Engineer: A histidine sits on a strand of our target, the ribosome hibernation promoting factor from Pseudomonadota, where all three CDR loops of the starting nanobody meet it.

The target sequence is: MQLSITGQQLEVTDSLRGYITEKMDRIERHFDHMVNAHFVLHVQKQIHEAEATLNAPGATIHANAKSGQMYAAIDTLIDKLDAQVRKYKEKQVDHHRSEGGMSANIEPLIESQEEA

The starting binder is: AVQLQASGGGFVQPGGSLRLSCAASGFTSSTPVSGWFRQAPGKEREFVSAIIWSDGSTYYADSVKGRFTISRDNSKNTVYLQMNSLRAEDTATYYCARVEGDSSAVLGVADDYDVWGQGTQVTVSS

Structure prediction before any mutation:
């Protein structure tokens, strides 16, 4: 999984980068086949905003959170991402009954790569 | 209350172009994501494109990638969809939608969008 972190009007410190990386390792265990994650951190007038976009085959998840402290905003953001990842997995099961083909494409591809 | 006004639809021949606009009025909160969906008669509403306001990142359904371009104008609080190389299968009512701030969404899932505009009809026919 490719992880990028961008600061808007804020410098992304090694501490912030490490914190986000650690938290995302936990989500990646639940969200198989994640291709990349992109975080945007922004501070304006003491409001800390964190947002993230997670990309996987057939799905893109976005979440955002605000707090008076950046680490708290990131914590809330991570909770939202984790909840949405679980919700996405449930919808993927329900979509096996729909006319969409997204879930079928994901499953066969992974089995083929394991054989290699 | 935020209201979205979609416009720019019309009749066009295959291979033609149209530009859709989605203007917001009654601005009361930040908008982290704007998206376009479409619905053809007898079909479910399907995802077309989305843009992330903070960094300008764009996302497209495979069926429109390379032909459609989503963009934004922060000063006008407006989102655009430039549609080129139009095909008969692009015929649909096009809807713009927004995800409100302090939220989460799967970008291709219509139910995750909080605010919807009225549709604008796009008809591609000879």

How should I read this interface?

Analyst: Every structure and every change in binding here comes from a model, with no measurement behind it. Numbering runs sequentially along each chain and follows no antibody scheme. That histidine is the target's His62. The binder's Pro32 and Val33 in CDR1 and Ile52 in CDR2 rest against it, while CDR3 pairs backbone to backbone with the target's Thr60, His62 and Asn64.

Engineer: What does A105I do to the starting binder?

Analyst: Ala105 in CDR3 shares a backbone hydrogen bond with target His62. With isoleucine, computed binding goes up, and this design becomes the running best. The bond stays, while binder Asp102 trades its links to target Asn64 and Lys80 for Ala65 and Lys66. Branched isoleucine favors an extended backbone, which may suit the strand pairing.

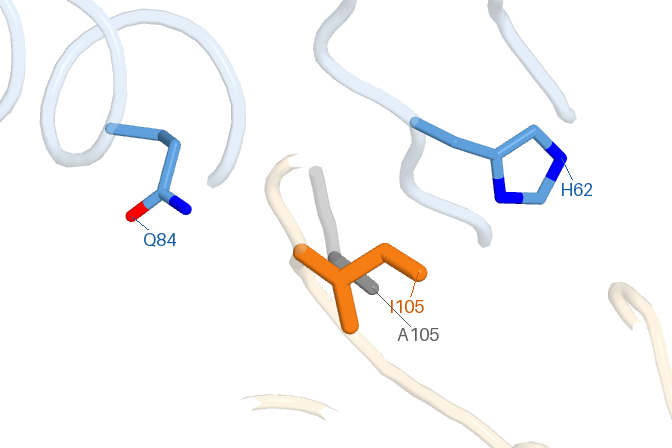
A105I beside target His62 and Gln84, with the old side chain gray, the new one orange and target residues blue. Throughout, dashed lines are the polar contacts of just the one model drawn; the text counts only contacts that most of the models share.

Engineer: And S57L, in CDR2?

Analyst: Ser57 has no lasting contact with the target. Predicted affinity is about the same, so the mutation is not kept. Leucine reaches target His38 and the binder shifts, but that added contact apparently brings no net benefit.

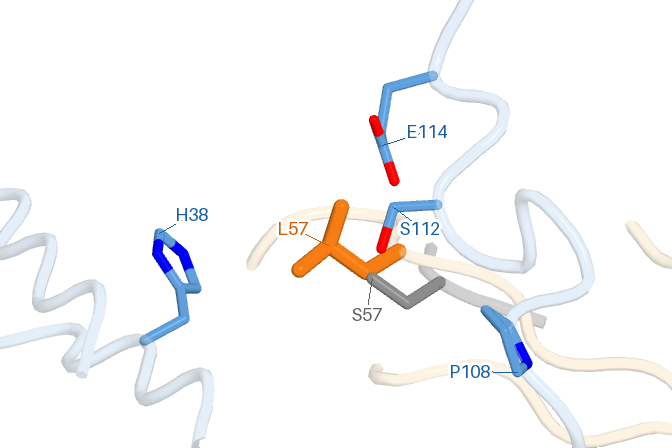
S57L with target His38, Pro108, Ser112 and Glu114.

Engineer: What about V106E?

Analyst: Val106 in CDR3 leans on Gln84, in a target helix. The predicted effect is strongly negative. The binder settles in a different orientation, with the glutamate against target Tyr88. A charged group is costly to shield from water, so it may fit poorly where the valine sits.

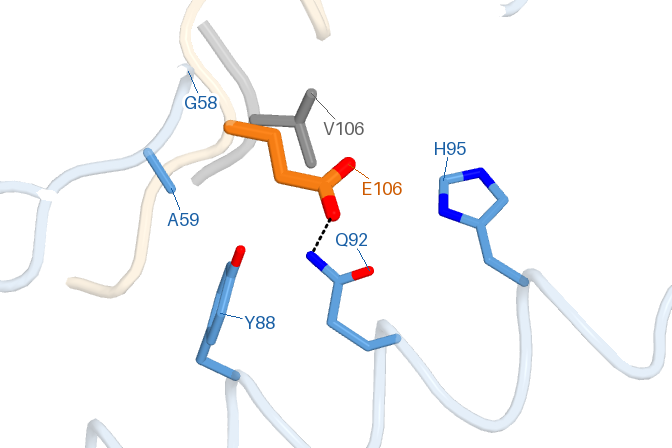
V106E near target Tyr88, Gln92 and His95, with the old binder overlaid on the new placement.

Engineer: How does S54T+T58L+I105E fare?

Analyst: In CDR2, Ser54 hydrogen-bonds to target Gln8 and Glu51, and Thr58 has no regular partner. Binder Ile105 pairs with target His62. Computed binding goes down sharply, and the model finds no reliable placement for the binder. Glutamate may disturb the paired strand, but its effect cannot be separated from the other mutations.

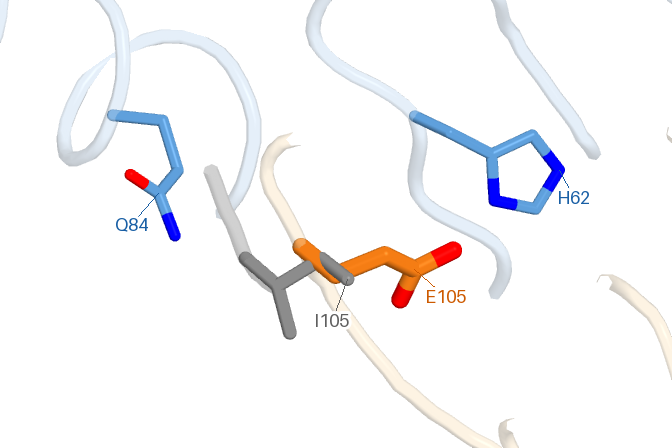
I105E with target His62 and Gln84.

Engineer: What happens with P32R+D55N+S57L?

Analyst: Pro32 touches target His62 and Asn64, Asp55 in CDR2 hydrogen-bonds to target His38, and Ser57 is still free. Predicted affinity is higher, and all three mutations join A105I in the running best. Arg32 forms a salt bridge with target Glu49 and still touches Asn64, though it lies near the positive Lys66. Binder Asn55 meets target Val40 and Gln113, and Leu57 lies against target His38 and Gln113. The binder shifts, and its Gly56 and Thr58 pair with the backbone of Glu114 and Ser112 in the target's tail. Since S57L alone is neutral, the salt bridge or the tail contacts may supply the gain, but no single mutation can be credited.

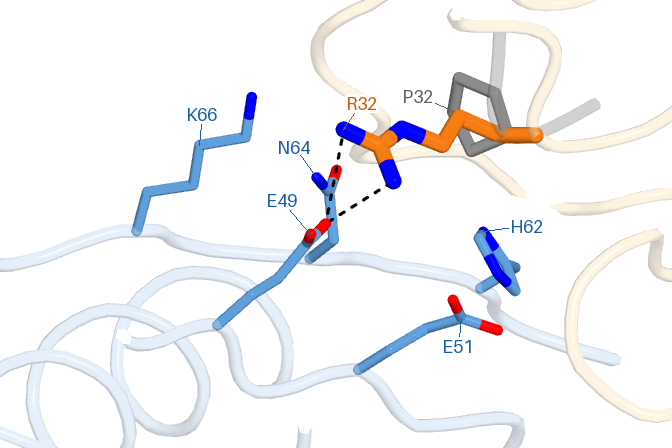
P32R among target Glu49, Glu51, His62, Asn64 and Lys66.

Engineer: And V33Y, next door?

Analyst: Val33 sits against target His62. Predicted affinity is far lower with tyrosine, and no dependable complex emerges. The likely reason is space: other binder residues already surround the histidine, leaving little room for an aromatic ring.

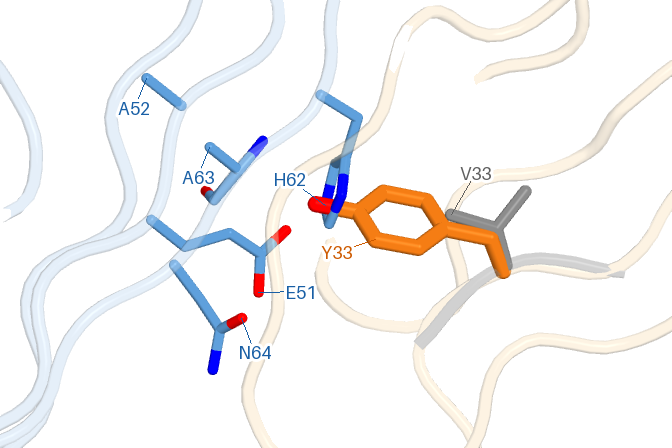
V33Y overlaid on the earlier complex, near target Glu51, His62 and Asn64.

Engineer: What comes of G56L+L57S+I105T?

Analyst: Gly56 bonds through its backbone to target Gln113 and Glu114, Leu57 touches target His38 and Gln113, and Ile105 pairs with target His62. The predicted effect is large and negative. The binder shifts, its Leu56 only grazes target Gln113, and Ser57 holds nothing, although Thr105 keeps the backbone bond. Weaker CDR2 contact with His38 and the tail could explain it, but the threonine may contribute too.

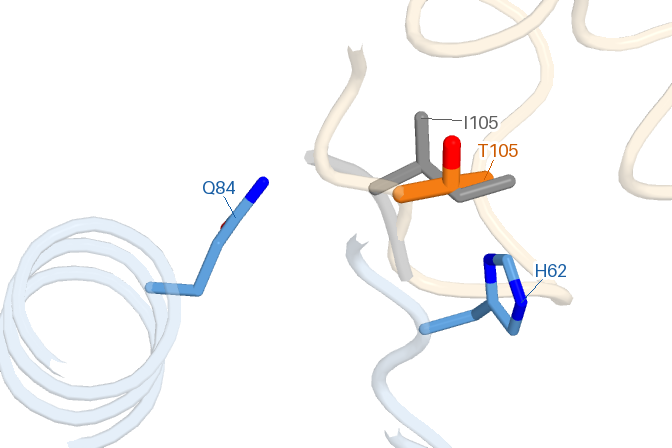
I105T beside target His62 and Gln84.

Engineer: How about S54L+G56T+S103Y?

Analyst: Ser54 bonds to target Gln8 and Glu51, and Gly56 to the tail. Ser103 in CDR3 nestles against target Ala63 and hydrogen-bonds with His62 and Asn64. Computed binding goes down a long way. In the shifted complex, Leu54 touches target Val40 and Glu51 without those hydrogen bonds, Thr56 lets go of the tail, and Tyr103 merely rests on target His62. Both serines probably fit because they are small and polar, though neither mutation is tested alone.

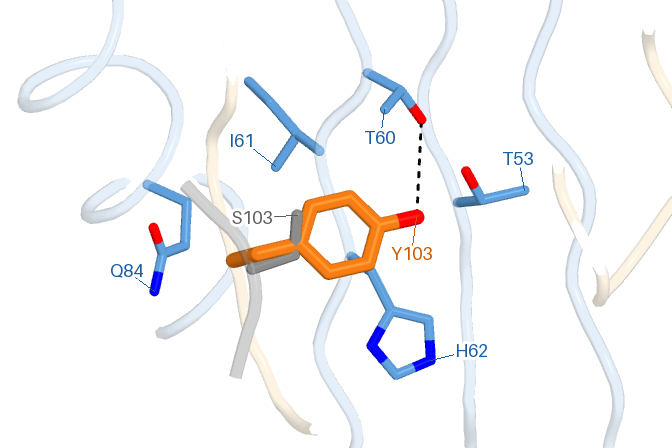
S103Y near target Thr60, His62 and Gln84, with the old binder overlaid on the new placement.

Engineer: What does I52N+G56W+T58N give?

Analyst: Ile52 contacts target His62, while Gly56 and Thr58 hold the tail between target Ser112 and Glu114. Predicted affinity is much lower. The binder cannot be placed with confidence, so there are no new contacts to read. Losing a hydrophobic neighbor of the histidine, or replacing a flexible glycine with tryptophan, might be responsible.

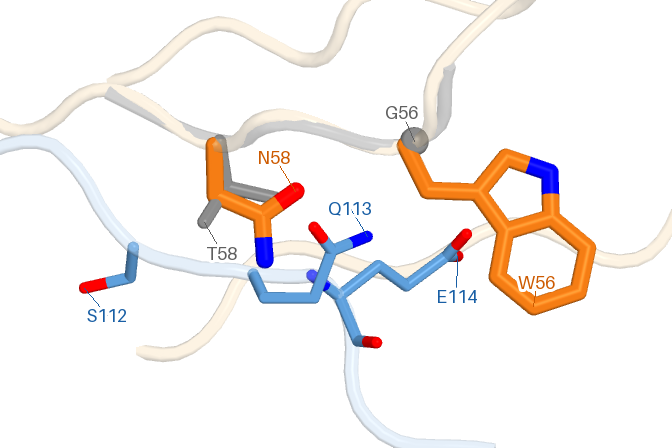
G56W+T58N overlaid on the earlier complex, with target Ser112, Gln113 and Glu114.

Engineer: And I105T+V109T+D112E, all in CDR3?

Analyst: Ile105 pairs with target His62, and the binder's Val109 and Asp112 have no stable partners in the running best. Here the predicted effect is strongly negative. Thr105 keeps its backbone bond, and Glu112 even gains a hydrogen bond to target Gln84 and a salt bridge with Lys87. However, binder Ser103 loses its bonds to target His62, and binder Asp102 approaches the like charge of target Glu49. The new salt bridge seemingly cannot offset disruption at the center.

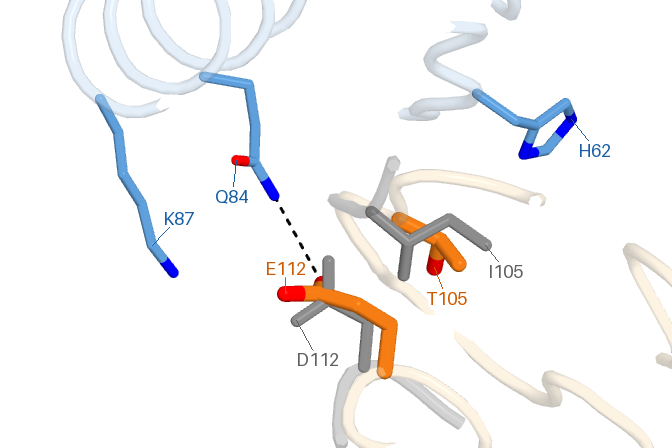
I105T+D112E with target His62, Gln84 and Lys87.

Engineer: What does L107F do?

Analyst: Leu107 in CDR3 pairs with the backbone of target Thr60 and touches both that residue and target Leu109. With phenylalanine, computed binding goes down steeply. The Thr60 contacts remain, but the ring meets target His62 instead of Leu109. The binder's Phe47, Ile51 and Ser54 also lose contact with target Leu109, Glu114 and Gln8, respectively. The larger, stiffer side chain may unsettle the surrounding fit.

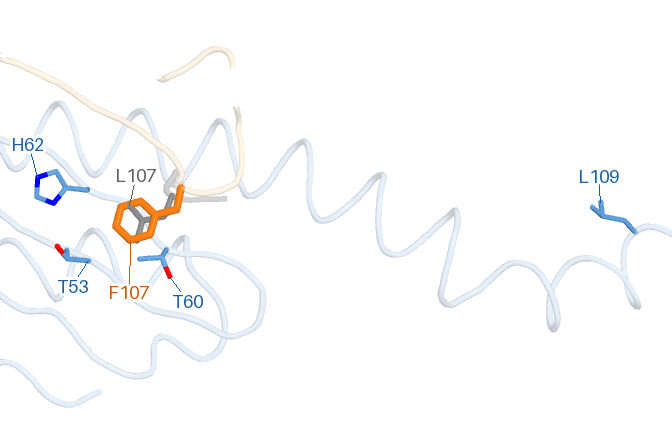
L107F among target Thr53, Thr60, His62 and Leu109.

Engineer: How does N55I+D102N+S104D fare?

Analyst: Binder Asn55 touches target Val40 and bonds to Gln113. In CDR3, Asp102 just brushes target Asn64 and Lys80, and Ser104 hydrogen-bonds to target Gln84. The predicted effect is positive, making this the running best. Ile55 stays on target Val40, Asn102 skims target Asn64, and Asp104 keeps the Gln84 bonds while adding contact with target Lys80. The binder shifts, giving up its backbone pairing with the tail, and its Tyr59 gains a hydrogen bond to the target's Asn55. A hydrophobic partner for valine and an acid near lysine both make chemical sense, but their shares are unknown.

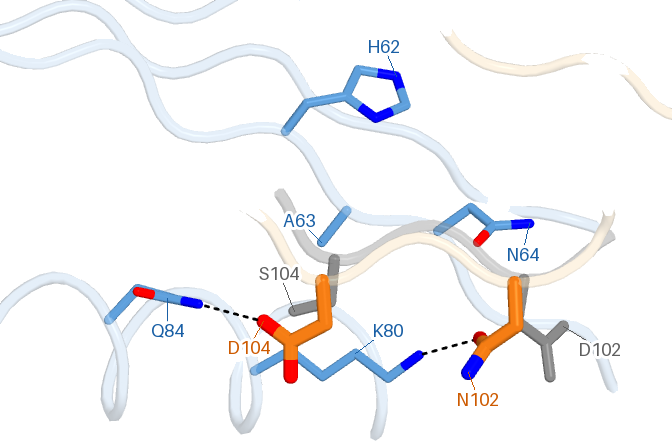
D102N+S104D with target His62, Asn64, Lys80 and Gln84.

Engineer: What about R32M+S103R+I105M?

Analyst: Arg32 forms the salt bridge with target Glu49, Ser103 bonds to target His62 and Asn64, and Ile105 now both pairs with and rests on that histidine. Predicted affinity is far lower, with no trustworthy arrangement of the complex. Methionine cannot replace the salt bridge, and arginine may be too long for the serine's place, but the cause is not isolated.

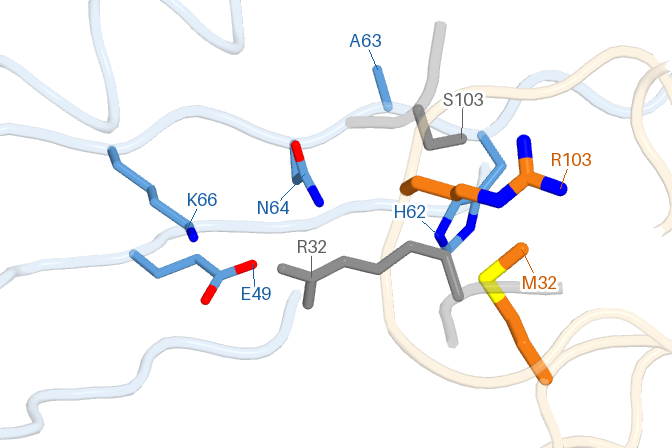
R32M+S103R with target Glu49, His62, Asn64 and Lys66.

Engineer: And I52Q+D104W+I105H?

Analyst: Ile52 and Ile105 both touch target His62, and Asp104 engages target Lys80 and Gln84. Computed binding goes down heavily, and the binder's position becomes uncertain. More polar neighbors may suit the histidine less well, or tryptophan may crowd the target helix.

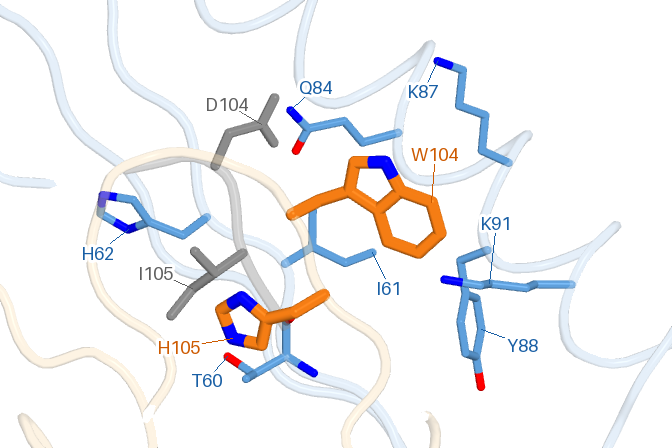
D104W+I105H near target His62, Gln84, Lys87 and Tyr88.

Engineer: What happens with I52Y+N102Y+D104Y?

Analyst: Ile52 lies on target His62, Asn102 lightly meets target Asn64, and Asp104 faces target Lys80 and Gln84. The predicted effect is negative by a wide margin, and the model settles on no clear complex. The rings may be too bulky. Asparagine, glutamine and tyrosine at binder position 52 all appear in much poorer designs, hinting at a preference for an aliphatic side chain, though each comes with other mutations.

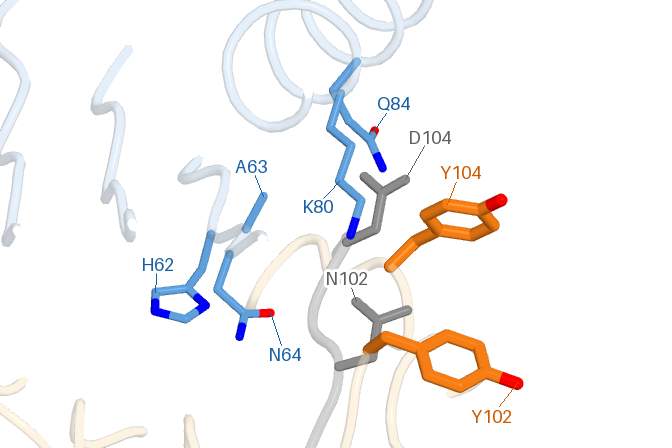
N102Y+D104Y overlaid on the earlier complex, near target Asn64, Lys80 and Gln84.

Engineer: How about V33S+G56Y+T58N?

Analyst: Val33 touches target His62, Gly56 now has no consistent contact, and Thr58 only grazes target Ser112 and Gln113. Predicted affinity is much lower, and no reliable binding geometry appears. Together with V33Y, this suggests that position 33 needs both modest size and hydrophobic character, although losing the glycine could also distort CDR2.

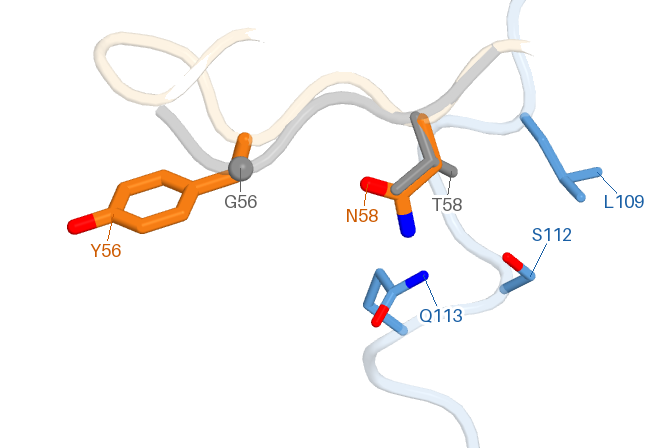
G56Y+T58N overlaid on the earlier complex, with target Leu109, Ser112 and Gln113.

Engineer: Which design is best overall?

Analyst: The one carrying P32R+D55I+S57L+D102N+S104D+A105I. Its predicted affinity is far higher than the starting binder's, and its interface is modelled with confidence.

Its sequence is: AVQLQASGGGFVQPGGSLRLSCAASGFTSSTRVSGWFRQAPGKEREFVSAIIWSIGLTYYADSVKGRFTISRDNSKNTVYLQMNSLRAEDTATYYCARVEGNSDIVLGVADDYDVWGQGTQVTVSS

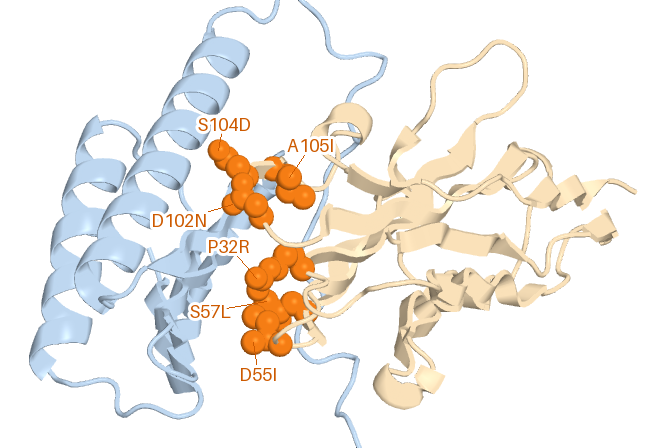
The whole final complex, with the target pale blue, the binder pale orange and side chains that differ from the start as orange spheres.

Engineer: So what does this target want from a binder?

Analyst: The predictions favor a CDR3 that pairs with the target strand from Thr60 to Asn64, using a small hydrogen-bonding serine at 103, isoleucine at 105 and leucine at 107. Around target His62, they favor the binder's aliphatic Val33 and Ile52. Further out, the favored binder sets Arg32 against target Glu49, Ser54 against target Glu51, and Asp104 against target Lys80 and Gln84, while hydrophobic Ile55 and Leu57 cover target Val40 and His38. Many of these preferences rest on combined mutations and remain tentative.

Single mutations argue against tyrosine at binder position 33, phenylalanine at 107 and glutamate at 106. Every design replacing binder Gly56 also does poorly, although backbone pairing with the target's tail appears dispensable. Above all, the predictions favor preserving the close fit around target His62 over adding bulk there or gaining a salt bridge at the rim.